Q: The target is the ribosomal silencing factor RsfS from Eubacteriales: MDSKTMAMAAAKALYDRKGEHVDVIHVADMTIIADYMVLASGNSPIQVRALCDDLQEKMAEQGVDCIRLEGYASGRWIVCDYGDLLVHIFHKEEREFYNLERLWSDGGNVERYEG

The starting design is an 88-residue minibinder: MTLEELRAKVASAIKQEDFSIDKLESILDKFEDDEEVKEIKKIFNKMIKNNIGIDDDGDDGDEDYEEILERLKEILKFFFFLILRLLQ

Modelled complex:
Amino acid sequence: MDSKTMAMAAAKALYDRKGEHVDVIHVADMTIIADYMVLASGNSPIQVRALCDDLQEKMAEQGVDCIRLEGYASGRWIVCDYGDLLVHIFHKEEREFYNLERLWSDGGNVERYEG
Amino acid sequence: MTLEELRAKVASAIKQEDFSIDKLESILDKFEDDEEVKEIKKIFNKMIKNNIGIDDDGDDGDEDYEEILERLKEILKFFFFLILRLLQ
Repeated sequence: MDSKTMAMAAAKALYDRKGEHVDVIHVADMTIIADYMVLASGNSPIQVRALCDDLQEKMAEQGVDCIRLEGYASGRWIVCDYGDLLVHIFHKEEREFYNLERLWSDGGNVERYEG
Repeated sequence: MTLEELRAKVASAIKQEDFSIDKLESILDKFEDDEEVKEIKKIFNKMIKNNIGIDDDGDDGDEDYEEILERLKEILKFFFFLILRLLQ
């Protein structure tokens, strides 16, 4: 599965599980660490962990396994590694602080996933 | 130090939650000529400037200090994670 298709599948999974502010950022022209980043927010650590669980389930149904993840226990910032895709699931308070869009946004490479 | 030895050291640091700026910088400096390491270092410096290098307008007392330390820990965890990805 190519990186764009993975990014859109991840965004859909997070959106369908009521993740908030689901953004897809094409970062291939800005950095070598990934082709895409997908960002989503949850309202509590419990919801953030649930978003991660559903993401992994939905991606696995499509034959895409998470290589590794970090931050699951705290539920404040979970990073899921899908190779050329990195998924960031934040508690909403952490997302506003880090503002990762500012690091990799060029004004035209961010798309809000709306279903 | 070999790449295999570095990978094991980073994986151990992640598993033990042993994240420090000094350890991260030591790793980044040892491999400073690597293009991916240069990229990770650039991103790290930007995140520190944006999130820890305070350019705020308020008197952010002692409570902000503890929260800043927790945020620094999360940032360091992310960068150790990026290093581990690079090394596989």

Where do they meet?

A: The binder's third and fourth helices cover a largely hydrophobic surface. The target contributes Ile32 and Ile33 from a loop, Trp77, Val79 and Leu86 from strands, and Phe97, Tyr98, Leu100, Leu103 and Trp104 from helical segments. Its charged Arg68, Glu70, Arg76, Asp81 and Glu94 lie nearby. All structures and binding effects here are computational judgments of the interface, not measurements.

Q: What happens with p.Arg71Asn, p.Lys77Asn and p.Phe78Leu in the binder's fourth helix?

A: This mutant is predicted to impair binding severely. Binder Arg71 originally lies against target Phe97 and Tyr98, Phe78 covers target Trp77, Val79 and His88, and Lys77 only grazes the site. Smaller side chains may leave these surfaces exposed, but the mutant has no reliable pose to confirm that.

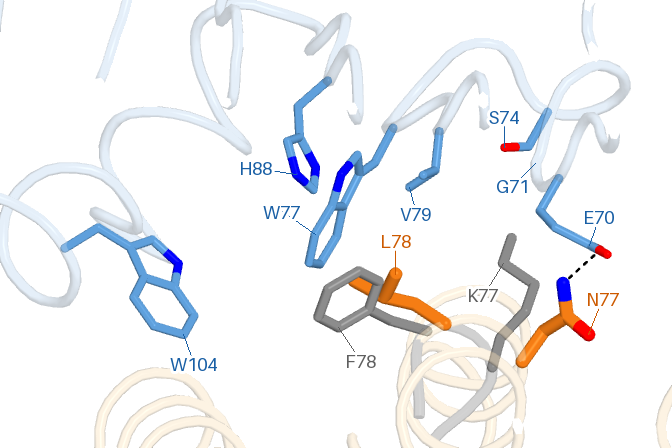
Binder p.Phe78Leu and p.Lys77Asn near target Trp77, Val79 and His88, with old side chains gray, new ones orange and target residues blue. These views use one predicted model apiece and draw its polar contacts as dashes; the text follows the consensus of the predictions, so the two can differ.

Q: And p.Lys46Phe with p.Arg85Trp?

A: A large impairment of binding is predicted. Binder Lys46 normally rests on target Leu103, while Arg85 forms a salt bridge with target Asp81 and hydrogen bonds to the backbone of target Ile33 and Gly83. Tryptophan cannot supply that charge, though the uncertain pose and paired changes leave the cause open.

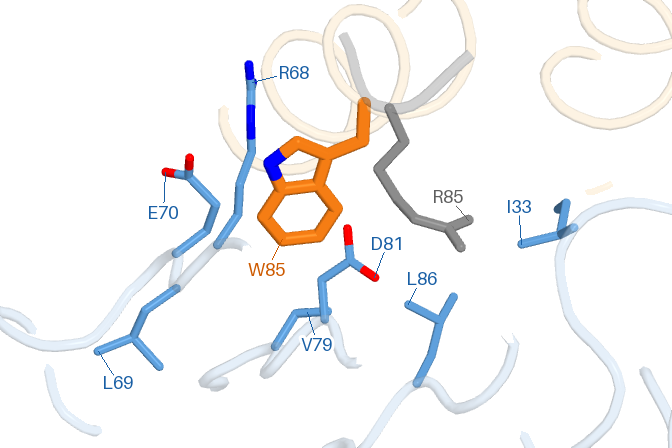
Binder p.Arg85Trp beside target Ile33, Asp81 and Leu86.

Q: What about p.Glu36Phe, p.Arg71Tyr and p.Lys77Met?

A: Together they are predicted to impair binding. They remove charges from binder Glu36, against target Ile32, from Arg71, against the target's aromatic pair, and from peripheral Lys77. Added hydrophobicity seems insufficient, and the new contacts cannot be placed with confidence.

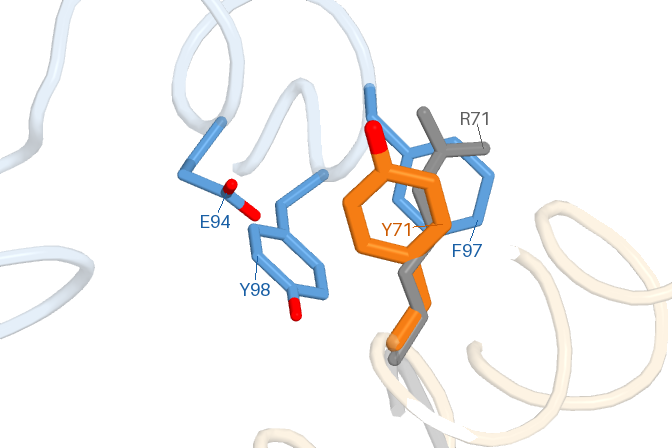
Binder p.Arg71Tyr near target Glu94, Phe97 and Tyr98.

Q: How does p.Phe81Ile fare alone?

A: It is predicted to impair binding, and no dependable pose emerges. Binder Phe81 spans target Arg68, Leu69, Glu70, Val79 and Asp81. Isoleucine is shorter and branches near the backbone, so it may fit poorly across these strands.

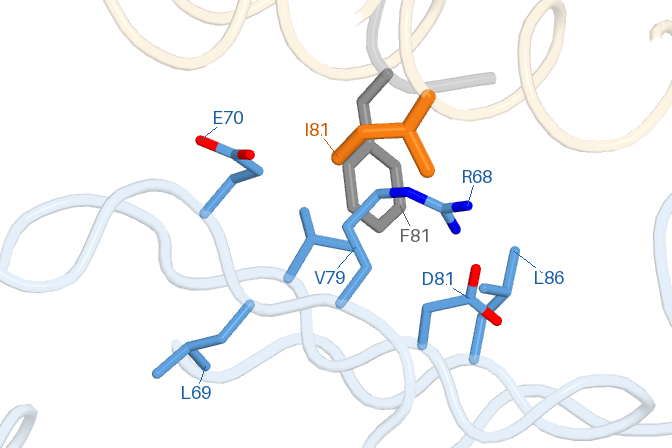
Binder p.Phe81Ile over target Arg68, Glu70 and Val79.

Q: And p.Ile14Tyr, p.Asn51Gln and p.Gln88Leu?

A: Predicted binding is essentially unchanged. Binder Tyr14, in the first helix, gains a hydrogen bond to target Glu70. Gln51 keeps asparagine's contacts with target Phe97 and Tyr98 and adds a hydrogen bond to the latter's backbone, while Leu88 loses a faint touch on target Arg68. The extra bonds bring no net benefit, so the starting sequence remains the best design so far.

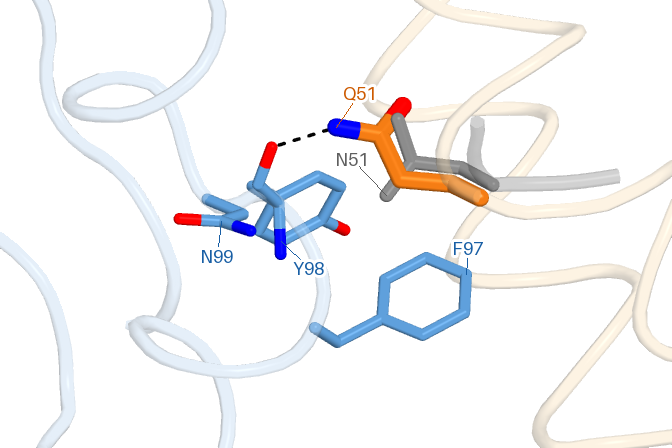
Binder p.Asn51Gln beside target Phe97, Tyr98 and Asn99.

Q: What do p.Glu39Leu, p.Ile43Val and p.Arg71Glu do?

A: They are predicted to impair binding greatly, leaving the pose uncertain. Binder Glu39 starts with a hydrogen bond to target Thr31, and Ile43 sits against target Ile33 and Trp104. Leucine cannot make that bond, valine fills less space, and binder Glu71 could place a negative charge near target Glu94. Any of these might contribute.

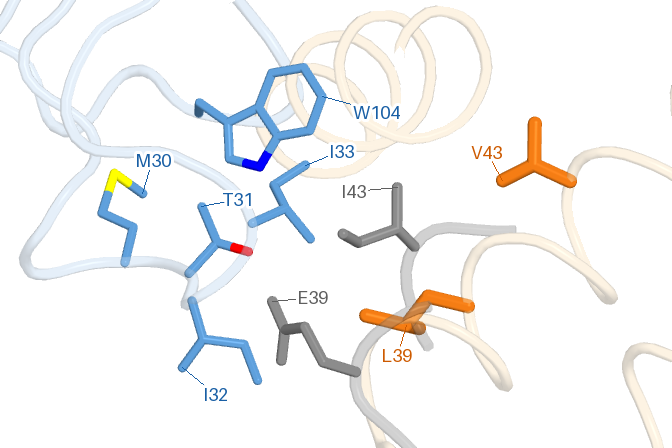
Binder p.Ile43Val and p.Glu39Leu, overlaid on the earlier pose, near target Thr31, Ile32, Ile33 and Trp104.

Q: What about p.Ile43Leu, p.Glu74Thr and p.Phe78Pro?

A: The prediction is that they sharply impair binding. Binder Glu74 and Phe78 both originally touch target Trp77, and Ile43 touches target Trp104. Proline removes an aromatic ring and tends to disrupt helices, making it a plausible cause, but it is not isolated and the mutant cannot be reliably positioned.

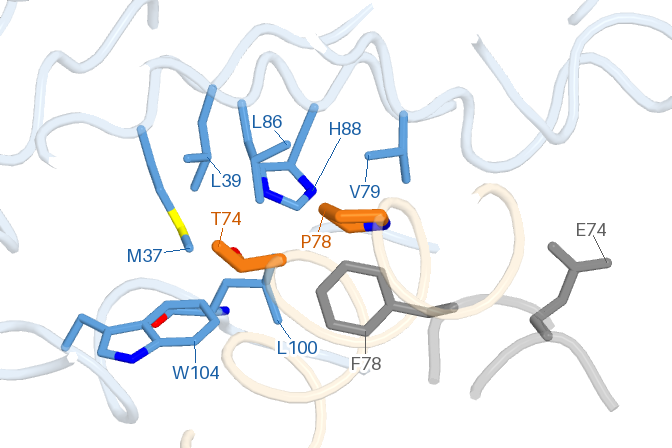
Binder p.Phe78Pro and p.Glu74Thr, overlaid on the earlier pose, with target Val79, His88 and Leu100.

Q: And p.Glu36Lys with p.Arg85Lys?

A: This pair is predicted to improve binding and becomes the best design so far. Binder Lys36 still rests on target Ile32. Lys85 keeps the salt bridge to target Asp81 and the hydrogen bond to the Gly83 backbone, and now packs against target Ile33 instead of bonding to its backbone. It also avoids arginine's close approach to the positive target Arg68. Less repulsion may help, though the changes share the credit.

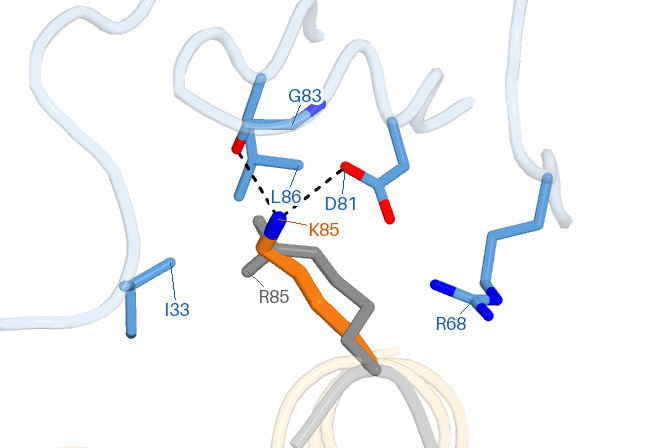
Binder p.Arg85Lys among target Ile33, Arg68, Asp81 and Gly83.

Q: On that background, what does p.Phe81Met do?

A: It too is predicted to improve binding, and it is carried forward. Binder Met81 keeps target Arg68, Glu70 and Val79 but gives up Leu69, Asp81 and Leu86, while binder Lys77 gains contact with target Glu70. A flexible, unbranched chain may settle onto these strands better than either a rigid ring or branched isoleucine.

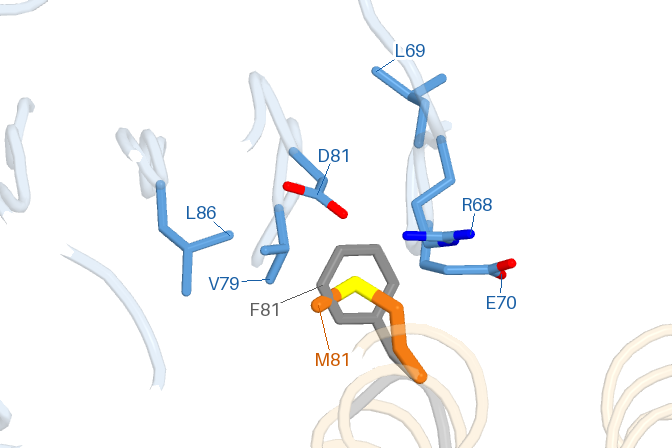
Binder p.Phe81Met over target Arg68, Glu70 and Val79.

Q: What about p.Ile43Leu, p.Glu70Gln and p.Lys77Arg?

A: An improvement in binding is predicted, and all three are kept. Binder Leu43 trades target Ile33 for Leu103 while holding Trp104. Binder Gln70 settles against target Arg76, which glutamate only brushed, and binder Arg77 retains contact with target Glu70 and Gly71. Binder Leu86 also reaches target Ile32. No single change can be credited, but leucine at 43 is evidently tolerated in this company.

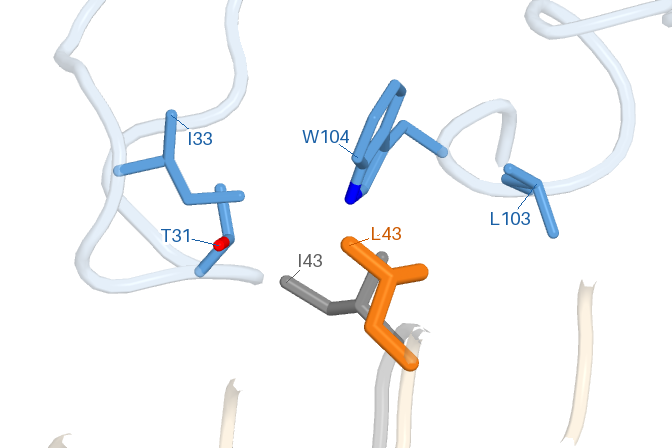
Binder p.Ile43Leu near target Ile33, Leu103 and Trp104.

Q: And p.Ile54Lys, p.Ile68Leu and p.Ile75Met?

A: They are predicted to improve binding, giving a new best design so far. Binder positions 54 and 68 make no lasting target contact before or after, and Met75 only skims target Trp77 and Tyr98, whereas isoleucine packed against Tyr98. Binder Arg71 gains target Glu94, but Leu43, Met47 and Asn51 lose some packing. The contacts do not clearly explain the gain.

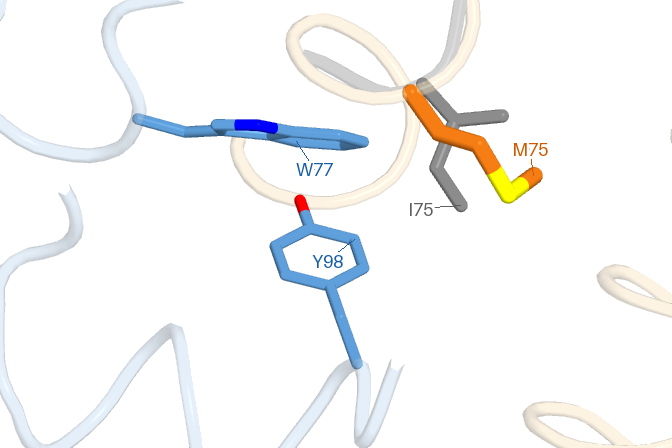
Binder p.Ile75Met beside target Trp77 and Tyr98.

Q: How do p.Lys38Asp, p.Glu74Asp and p.Gln88Asn fare?

A: This combination is predicted to impair binding. Binder Glu74 has been hydrogen bonding to target Ser74 and lying against target Arg76. The shorter Asp74 instead forms a salt bridge with Arg76 and sits near the negative target Glu94, while binder Glu67 loses its own bridge to Arg76. Neither of the other new residues holds a target contact.

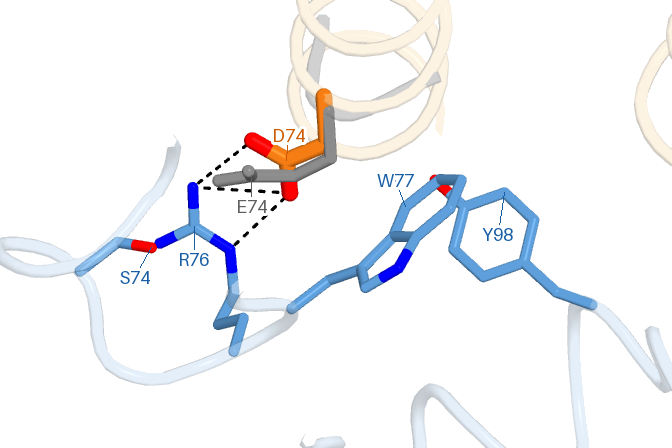
Binder p.Glu74Asp near target Ser74, Arg76 and Trp77.

Q: What if p.Glu74Asp comes with p.Asp55Val and p.Phe80Leu?

A: Again, the changes are predicted to impair binding. Binder positions 55 and 80 stay off the target, the same salt bridge exchange occurs, and binder Arg77 now approaches the like-charged target Arg76. The repeat points toward Asp74, whose new bridge may not repay the lost interactions and added repulsion.

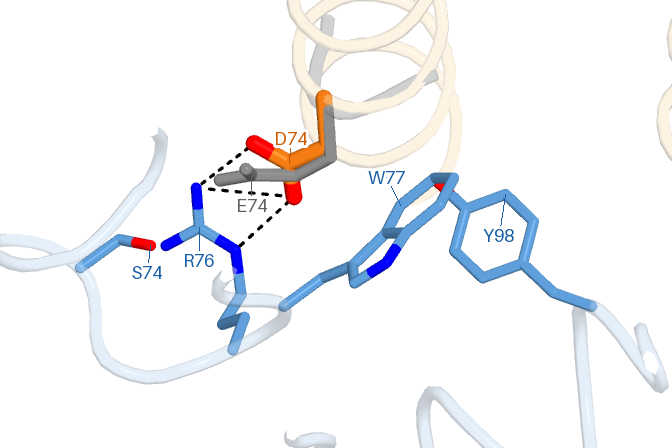
Binder p.Glu74Asp with target Ser74, Arg76 and Tyr98.

Q: What does p.Lys85Asn do alone?

A: It is predicted to impair binding drastically. Binder Asn85 hydrogen bonds to target Asp81 but loses the salt bridge, the bond to the target's Gly83 backbone, and the packing against target Ile33 and Leu86. This position appears to need both reach and positive charge, which also fits the tryptophan mutant.

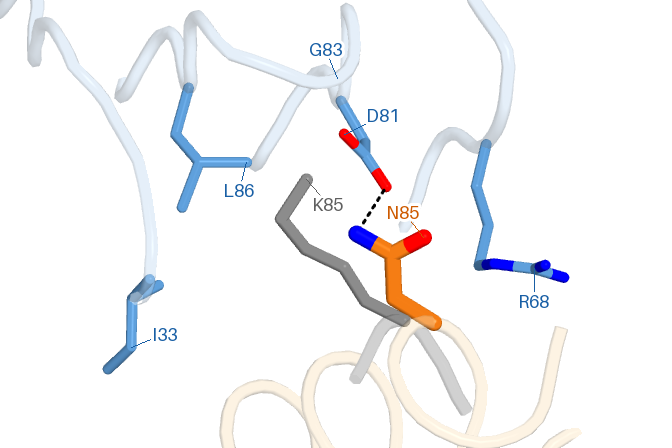
Binder p.Lys85Asn among target Ile33, Asp81, Gly83 and Leu86.

Q: And p.Glu39Leu, p.Arg71Lys and p.Gln88Leu?

A: They are predicted to impair binding heavily. Binder Lys71 keeps the salt bridge that Arg71 now makes with target Glu94, and still touches target Phe97, but loses the packing and backbone hydrogen bond with target Tyr98. Binder Leu39 leaves target Ile32 and merely grazes Thr31, while Leu88 stays clear. Charge alone may be inadequate at 71, although Leu39 could also be responsible.

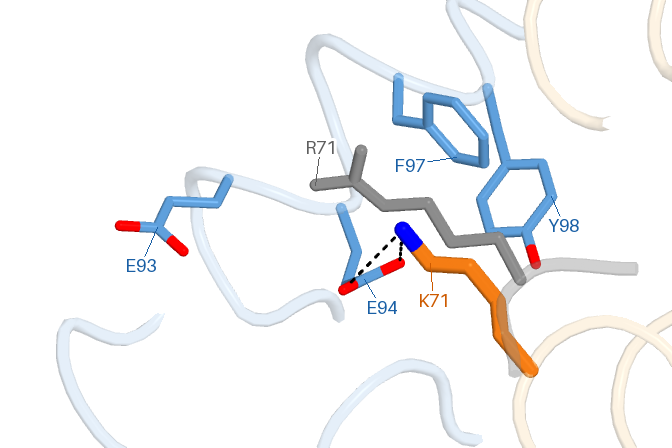
Binder p.Arg71Lys near target Glu94, Phe97 and Tyr98.

Q: What about p.Glu39Arg, p.Glu63Asp and p.Leu72Lys?

A: This mutant is predicted to impair binding. Binder Arg39 rests on target Ile32 as glutamate did, position 63 remains away from the target, and Lys72 loses a light touch on target Tyr98. Elsewhere, binder Glu74 loses packing with target Arg76, and Phe78 with target Val79. That suggests an indirect shift whose source is unclear.

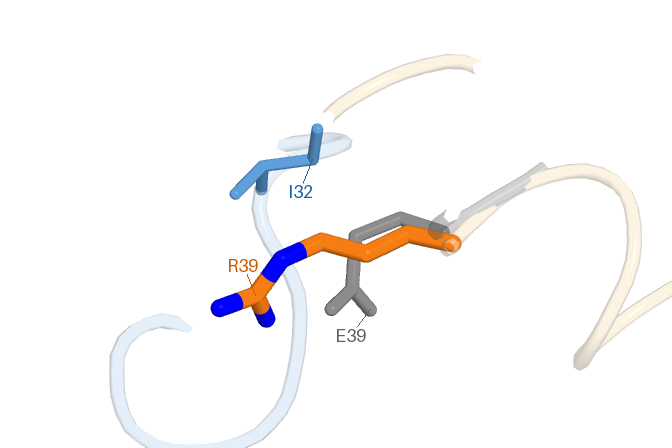
Binder p.Glu39Arg beside target Ile32.

Q: And p.Glu67Arg, p.Arg71Phe and p.Met81Phe?

A: A major impairment of binding is predicted. Binder Arg67 reaches target Phe97 and the Glu93 backbone but forfeits the salt bridge to target Arg76. Binder Phe71 keeps the aromatic packing without the bridge to target Glu94 or the bond to Tyr98. Binder Phe81 regains target Asp81 and Leu86, yet reverses an earlier favorable change. The lost charge pairs plausibly add to that cost.

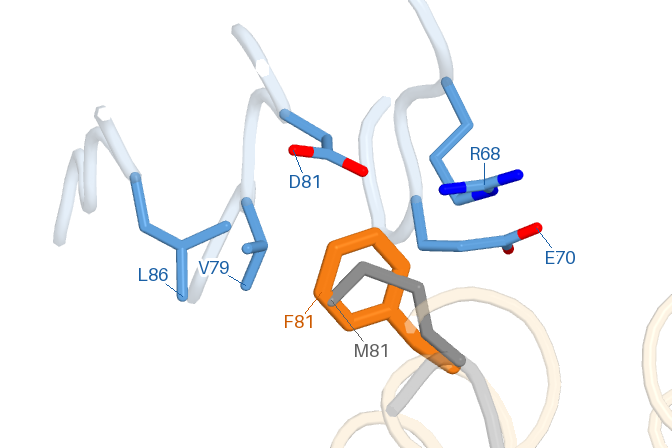
Binder p.Met81Phe over target Arg68, Val79, Asp81 and Leu86.

Q: Which design is best overall?

A: The one combining p.Glu36Lys, p.Ile43Leu, p.Ile54Lys, p.Ile68Leu, p.Glu70Gln, p.Ile75Met, p.Lys77Arg, p.Phe81Met and p.Arg85Lys. It is predicted to improve binding greatly over the start, with a confidently modelled interface.

Its sequence is: MTLEELRAKVASAIKQEDFSIDKLESILDKFEDDEKVKEIKKLFNKMIKNNIGKDDDGDDGDEDYEELLQRLKEMLRFFFMLILKLLQ

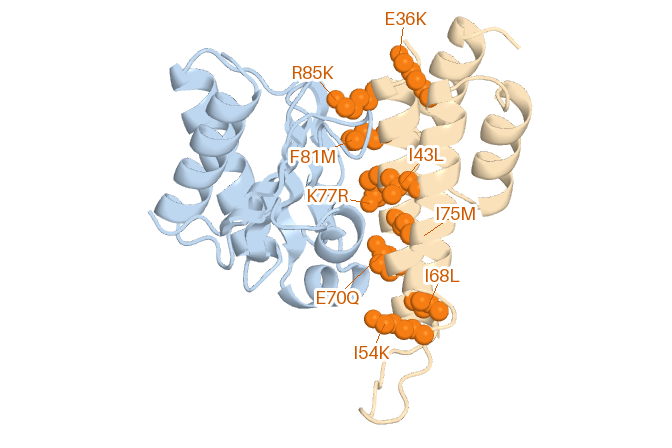
The final complex, with the target pale blue, the binder pale orange and side chains differing from the start as orange spheres.

Q: What does this target want from a binder?

A: The predictions favor hydrophobic packing bordered by long, well-placed charged side chains. The clearest preferences are flexible methionine at binder 81, over target Arg68, Glu70 and Val79, and a long positive residue such as lysine at binder 85, paired with target Asp81.

Evidence from combined changes supports arginine at binder 71 against target Glu94, Phe97 and Tyr98, phenylalanine at 78 over target Trp77, Val79 and His88, and glutamates at 67 and 74 near target Arg76. The favored design also covers target Leu100, Leu103 and Trp104 with binder Leu43 and Met47, and target Ile32 and Ile33 with binder Leu82 and Leu86.

The predictions argue against a short neutral residue at binder 85 or isoleucine at 81 and, less conclusively, against shortening Glu74, putting proline in the fourth helix, or replacing Glu39 or Arg71. Extra contacts alone do not reliably improve predicted binding.